User: The target is an AAA family ATPase from Acidithiobacillus, and the binder is a 90-residue minibinder.

Target sequence: MPDLKISPLVIFTVGTAASGKSTWARSVQSRYTGLRIAVIERDEIRVSLHEGRIEGVFSWLAWNPALEGKVQRLWEQRVRGAIGTHDVLVLADTHLDVGDLAKKAQWLRDQGVTEMSVHYFPALPLMELIRRDRGRGHPVGGEVLREHIKKLEPEDRYWEAVDGL

Starting binder: MSEEERKERRKKKLRRALYKFIAFILDNEFENLEDFKEKLYEFLEDIDDDEESKILLEFFRIVKKYIQNGGEFDLDKILKLALEELRRRR

Here is the predicted structure of the unmutated complex.
């Protein structure tokens, strides 16, 4: 019997901005070209939406909270499209809030995803994060990095969230 | 603990070990099977759970058998093999 549906392994990255999540995800994607690997990042959707509607380069000073509903809908659309077409789906957001991660994991189960895992990026010292952030295309700044460090919980909390515990 | 709860716990442990095997593959670069083996054994030094270690070594034996039967050391195929095993044990 052919499989009626092949679900990807979904990998949630967890970690602060500038912790290396996107770099890791892209490295995996480039090294395993014999597999269909998608990387989806909400920040890329935000940048694309901003630059498609407003002249100028995205910056966090120009961030528009009124567009977040559309960011979510576009994210869901891209994720649904990837579920049927990829072997691995890396969701490369911060996922710092355990409750929000649990809701996202349940939404994915509702979409037919059966395999989910966590890739945890331990906190780095604030000054190292600031240094890395300054080299990024869209720096978030030291205040955001400090808040991310405060939000980051031990790895097991995220595994529990993904497992539905 | 009921028999069903015990069976479900063993199943979850197997799946968790397989996720760790996949993460090990994704976190590293490997030149060949010997390099894969060396890095796997280093990874296992940090695993406190004997059952998990046995499961990880079992998957490594599957990789070795695949290569001994004429397969080339090809990380795409090794990763695909791990993903297929994960799906089979759903």
């Amino acid at each position: 019997m052919p499989d009626l549906k092949i679900s990807p392994l979904v990998i949630f990255t967890v970690g602060t901005a500038a912790s290396g999540k996107s770099t890791w995800a892209r490295s995996v994607q480039s090294r395993y070209t014999g597999l269909r690997i998608a990387v989806i990042e909400r920040d890329e959707i935000r940048v694309s939406l901003h630059e498609g509607r407003i002249e100028g380069v995205f910056s966090w000073l120009a961030w528009n909270p009124a567009l977040e509903g559309k960011v979510q809908r576009l994210w869901e659309q891209r994720v649904r499209g990837a579920i049927g077409t990829h072997d691995v789906l890396v969701l490369a957001d911060t996922h710092l809030d355990v409750g929000d991660l649990a809701k996202k994991a349940q939404w994915l189960r509702d979409q037919g995803v059966t395999e989910m895992s966590v890739h945890y990026f331990p906190a780095l010292p604030l000054m190292e994060l600031i240094r890395r952030d300054r080299g990024r295309g869209h720096p978030v700044g030291g205040e955001v990095l400090r808040e991310h460090i405060k939000k980051l919980e031990p790895e097991d909390r995220y595994w529990e969230a993904v497992d539905g515990l | 603990m009921s028999e069903e709860e015990r069976k479900e716990r063993r199943k979850k442990k197997l799946r968790r070990a397989l996720y760790k095997f996949i993460a090990f593959i994704l976190d590293n670069e490997f030149e060949n099977l010997e390099d894969f083996k060396e890095k796997l054994y280093e990874f296992l030094e940090d695993i406190d759970d004997d059952e998990e270690s046995k499961i990880l070594l079992e998957f490594f034996r599957i990789v070795k058998k695949y290569i001994q039967n004429g397969g080339e050391f090809d990380l795409d195929k090794i990763l695909k093999l791990a993903l297929e095993e994960l799906r089979r044990r759903r």

What is the site like?

Reply: The target offers a largely hydrophobic surface, including L9, W24, V28, Y32 and L35, with polar R31, E115 and H119 alongside. Binder helices 1 and 4 lie against it. All structures and binding changes here are computed predictions, not measurements. Each round mutates the best design so far, called the reference.

User: R15L, L79F, K80E and R90F would impair recognition of the target. True?

Reply: True, predicted recognition is severely impaired. Binder R15 originally forms a salt bridge with target E115, L79 and K80 touch target L35, and R90 hydrogen-bonds to target T114. The variant has no reliable pose, and no single mutation can be blamed.

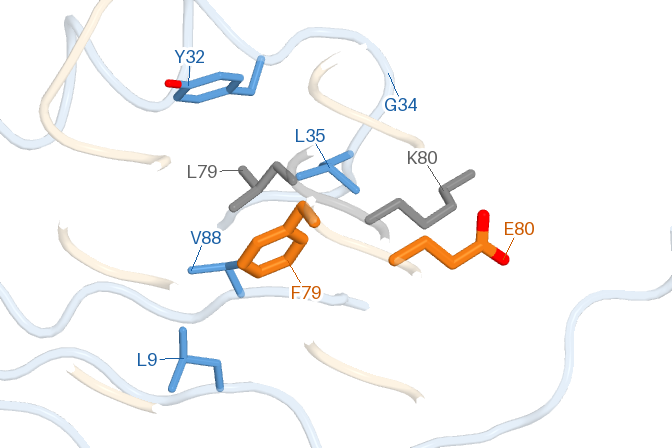
L79F and K80E near target Y32, G34 and L35, with old side chains gray, new ones orange and target residues blue. Each close-up shows one of several predicted models, with close polar atoms joined by dashes; the text follows the consensus of the predictions, so the two can differ.

User: Is the R15G, L79M, L83T variant worse at binding than the reference?

Reply: Yes, it is predicted to be worse. M79 keeps its predecessor's contacts, but glycine cannot bridge to target E115, and T83 leaves target L9 for L35 and D87. Binder Y19 and I22 also lose L9, so poorer coverage of that leucine may contribute.

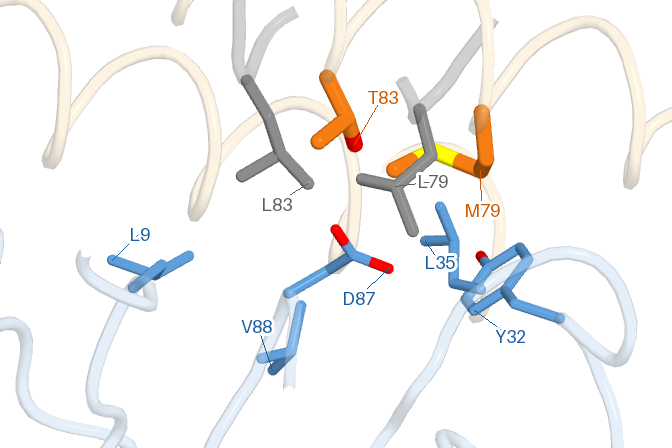
L83T and L79M near target L9, Y32, L35 and D87.

User: Imagine R16H, L26I, L75V and L83A together. How would affinity compare?

Reply: Predicted affinity is much lower. Binder R16 only grazes the target, but L26, L75 and L83 cover its W24, V28, Y32 and L9. Reshaping or shortening those leucines may loosen the fit, though no dependable pose emerges to show it.

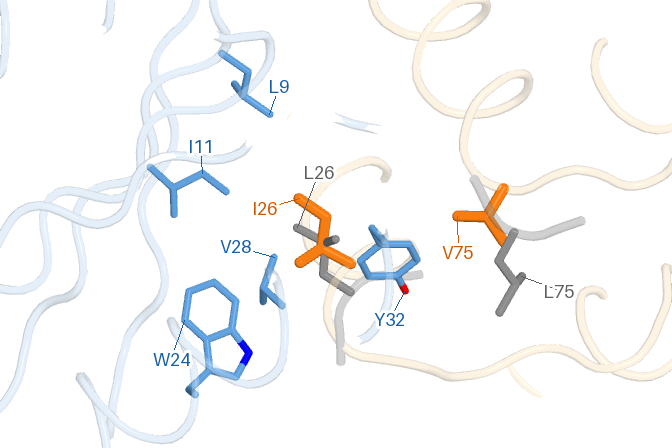
L26I and L75V near target W24, V28 and Y32.

User: R15Y, R16W, D27F and K80M would impair recognition. True?

Reply: True, and heavily, in the prediction. The pose shifts. Y15 meets target I6 in place of the E115 salt bridge, W16 hardly engages, and M80 moves from target L35 to G34. F27 gains packing but sacrifices hydrogen bonds to target W24 and H119, perhaps a poor trade.

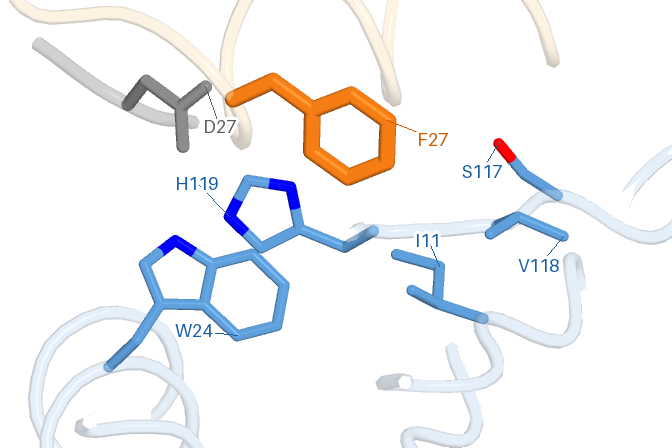
D27F near target I11, W24, S117 and H119.

User: Does L26R with L79E bind worse than the reference?

Reply: Yes, far worse by prediction, with no trustworthy pose. Both leucines lie against target Y32 and its hydrophobic neighbors, where burying charges is probably costly.

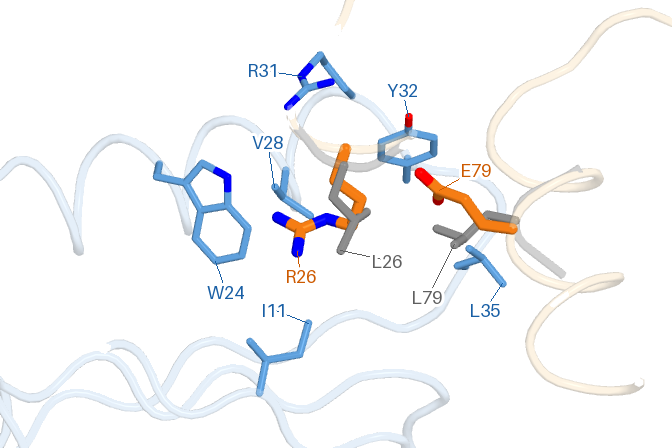
L26R and L79E, laid onto the earlier design's pose, near target W24, V28, Y32 and L35.

User: Suppose only A23L and D76N differ. What happens to affinity?

Reply: Predicted affinity rises, and this becomes the reference. Binder A23 has no lasting contact, whereas leucine reaches target I11, H119 and W159. N76 preserves the aspartate's contacts, including a hydrogen bond to the target's G34 backbone. The added packing is the likelier cause, though neither mutation is tested alone.

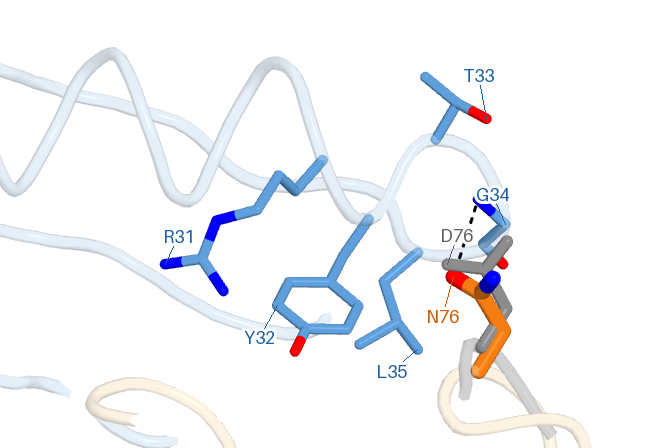
D76N near target Y32, T33 and G34.

User: Y19W with I22W would impair recognition. True?

Reply: True, the model predicts a large loss. Binder Y19 and I22 both sit against target L9, and Y19 hydrogen-bonds to target E115. Two tryptophans may crowd this area, but the pose is too uncertain to tell.

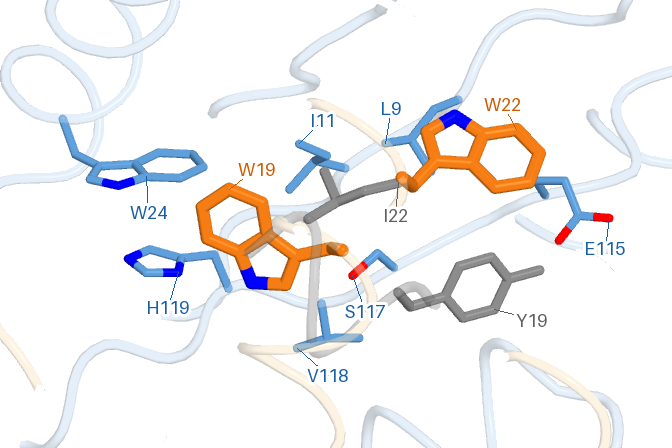
Y19W and I22W near target L9, E115 and S117.

User: Is the L26F variant a worse binder than the reference?

Reply: No, it is predicted to be better, and F26 carries forward. The ring keeps the leucine's contacts with target W24, V28 and Y32 and adds I11 and V88. It appears to fill this hydrophobic pocket more completely.

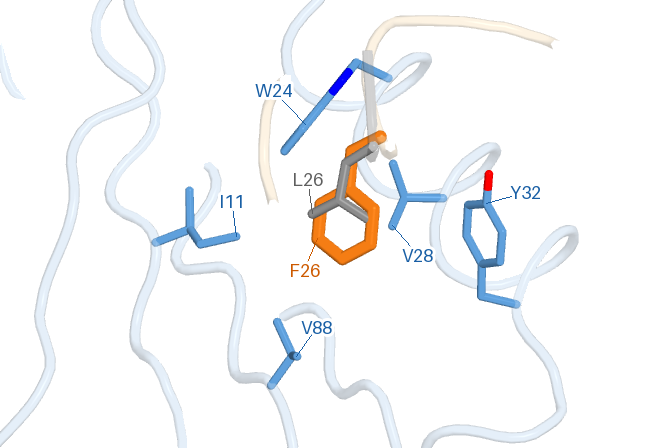
L26F among target I11, W24, V28, Y32 and V88.

User: Picture K12R, Y19K and A82L together. How does affinity compare?

Reply: It is predicted to be higher, and all three are kept. Like the tyrosine, K19 lies along target L9, M116, S117 and W159, but it forms a salt bridge with E115, while binder R15 loses its own. R12 and L82 make no stable contact. Lysine's long chain and charged tip plausibly suit this spot, though its share is not isolated.

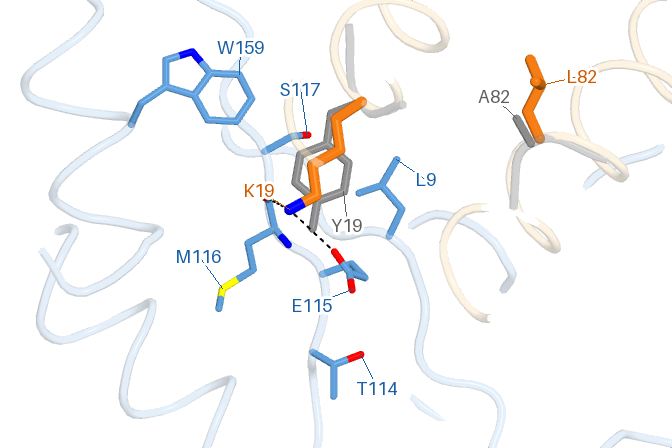
Y19K and A82L, with target L9, E115, M116, S117 and W159.

User: L86M would impair recognition. True?

Reply: Not true; predicted recognition stays about level, so the reference stands. Methionine, similarly hydrophobic, touches target L9 and E115 just as leucine does.

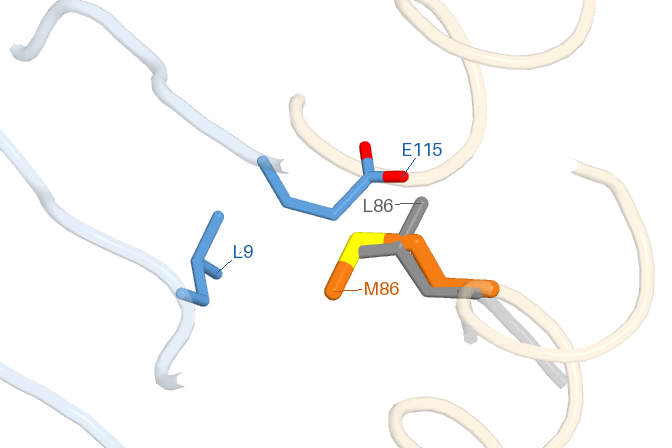
L86M beside target L9 and E115.

User: Is binding worse with D27E, N28Y, L75Y and L86F?

Reply: Yes, much worse in the model. Binder D27 hydrogen-bonds to target W24 and H119, N28 skims R31, L75 meets Y32, and L86 meets L9. Every replacement is larger, but without a credible pose, crowding is only a guess.

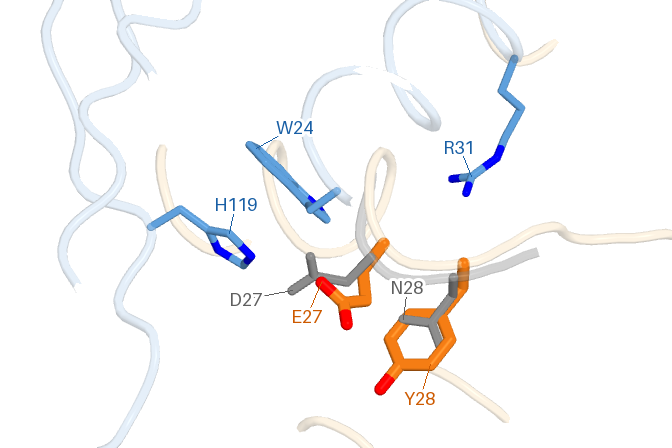
D27E and N28Y near target W24, R31 and H119.

User: Imagine just I22W and L86N. Where does affinity go?

Reply: Far lower, as predicted. W22 still touches target L9, but N86 gives up its packing on L9 and E115 for a hydrogen bond to E115. Binder K19 loses both L9 and its salt bridge, suggesting that the pair disturbs this whole cluster.

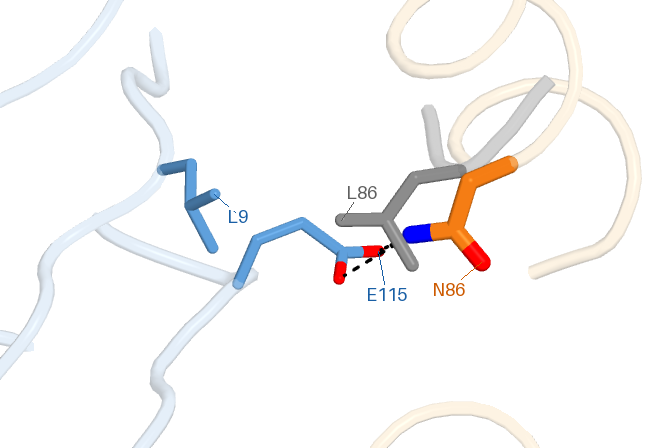
L86N near target L9 and E115.

User: D27L would impair recognition. True?

Reply: True, predicted recognition is impaired. Leucine touches target W24 and H119 but cannot accept the aspartate's hydrogen bonds, and binder L23 and F26 lose some packing too. This position seems to need polar pairing.

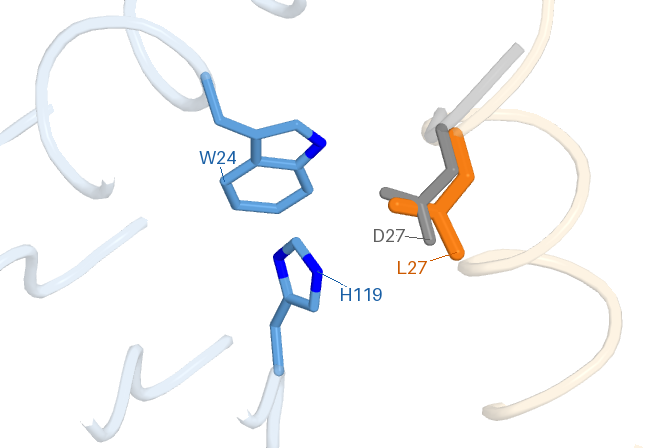
D27L beside target W24 and H119.

User: Is the K19V, L79F, L86P variant worse than the reference?

Reply: Yes, it is predicted to be far worse, with no convincing pose. Valine lacks the reach and charge to pair with target E115, phenylalanine adds bulk by target Y32 and L35, and proline may distort binder helix 4. Any of these could contribute.

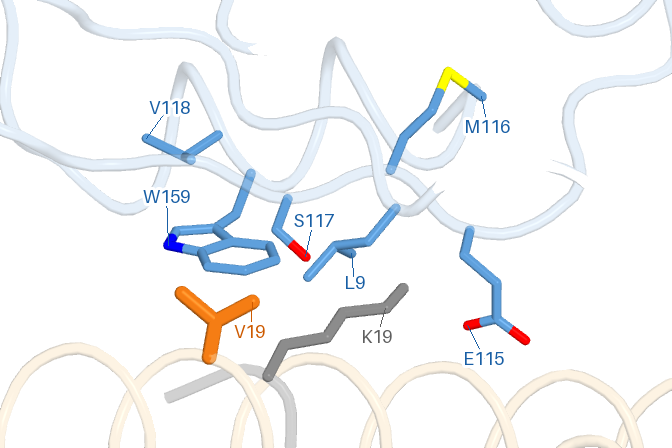
K19V near target L9, E115, M116 and W159.

User: Take a version with F26L, L83Y and L86F. How does its affinity compare?

Reply: Expected affinity is much lower. L26 loses target I11, W24, L35 and V88, undoing an earlier gain. Y83 hydrogen-bonds to the target's S7 backbone but leaves L35 and V88, and F86 leaves L9. Thinner hydrophobic coverage is a likely explanation.

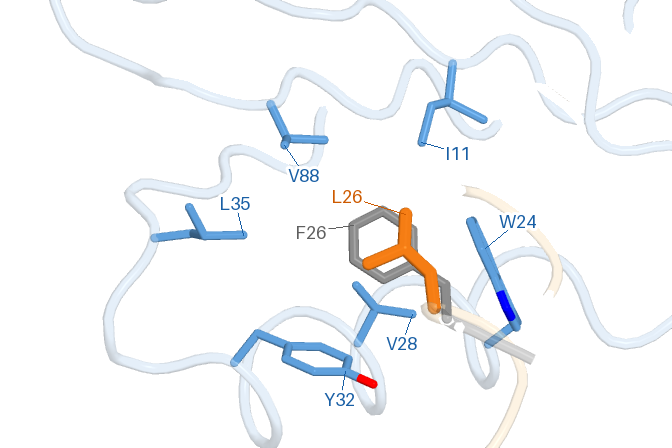
F26L among target I11, W24, V28, Y32 and V88.

User: L23F with L75F would impair recognition. True?

Reply: Not true; predicted recognition is roughly unchanged, and the reference stays. F23 keeps target I11 and H119 while trading W24 for S117 and V118, and F75 only brushes target Y32. The rings seem tolerated without a net benefit.

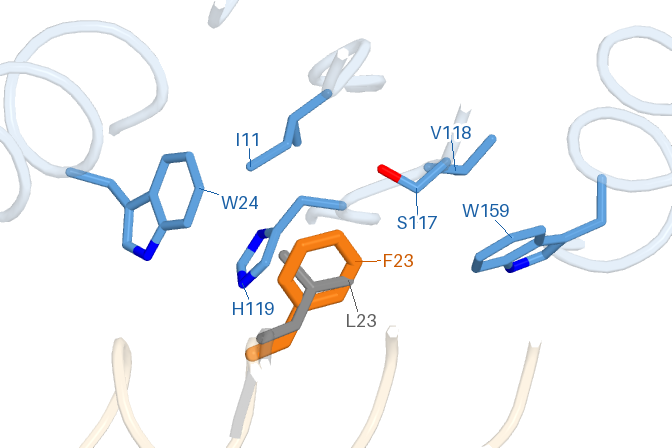
L23F near target I11, W24, S117, V118 and H119.

User: Do R15K, L40T, I55L and F59Q make binding worse?

Reply: No, predicted binding improves, and this is the new reference. Binder R15 has been scarcely touching target E115, whereas K15 packs against it and forms a salt bridge. The other mutations, in binder helices 2 and 3, have no steady target contact. The bridge may help, but so might changes within the binder's fold.

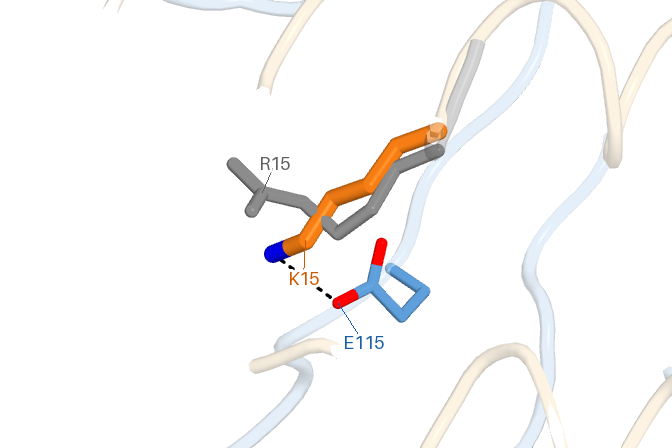
R15K beside target E115.

User: Imagine L23Q with F26V. How would affinity compare?

Reply: Predicted affinity is lower, so neither is kept. Q23 gains a hydrogen bond to the target's V118 backbone but loses I11 and W24. V26 no longer reaches target I11 or V88, which probably leaves the pocket underfilled.

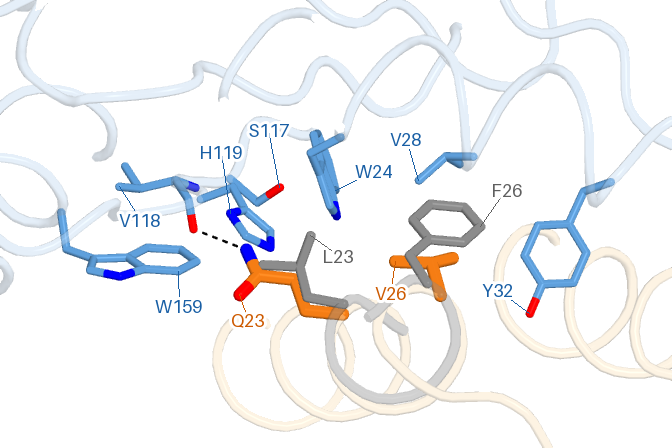
F26V and L23Q near target W24, V28, Y32, V118 and H119.

User: Which design is best overall?

Reply: The one carrying K12R, R15K, Y19K, A23L, L26F, L40T, I55L, F59Q, D76N and A82L. It has a confidently modelled interface and is predicted to bind far better than the start.

Its sequence: MSEEERKERRKRKLKRALKKFILFIFDNEFENLEDFKEKTYEFLEDIDDDEESKLLLEQFRIVKKYIQNGGEFDLNKILKLLLEELRRRR

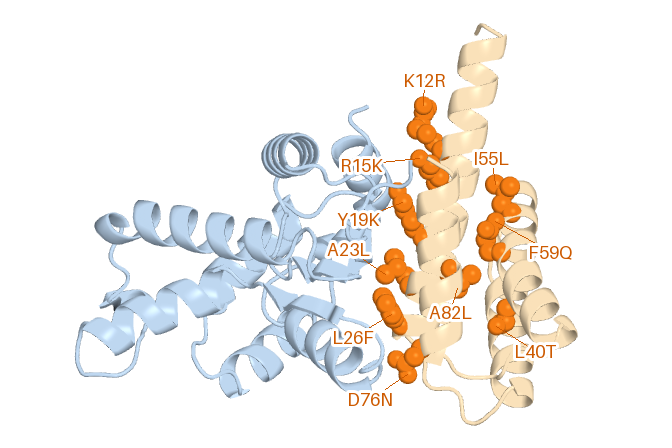
The whole final complex, with the target pale blue, the binder pale orange and side chains that differ from the start as orange spheres.

User: What does this target want from a binder?

Reply: The predictions favor a well-filled hydrophobic center with polar partners around it. Single mutations give the clearest evidence: phenylalanine at binder position 26 for the pocket of target I11, W24, V28, Y32 and V88, aspartate at 27 to hydrogen-bond with target W24 and H119, and leucine or methionine at 86 against target L9.

Combined mutations suggest leucine or phenylalanine at binder position 23, and lysines at 15 and 19 facing target E115. They also support keeping binder I22, L79 and L83 over target L9, Y32 and L35, with N76 bonding to the target's G34 backbone.

The predictions disfavor smaller side chains at binder position 26 and hydrophobic ones at 27. With less certainty, since these appear only in combinations, they argue against charges at 26 or 79, tryptophan at 22, and trading hydrophobic packing at 23, 83 or 86 for a hydrogen bond.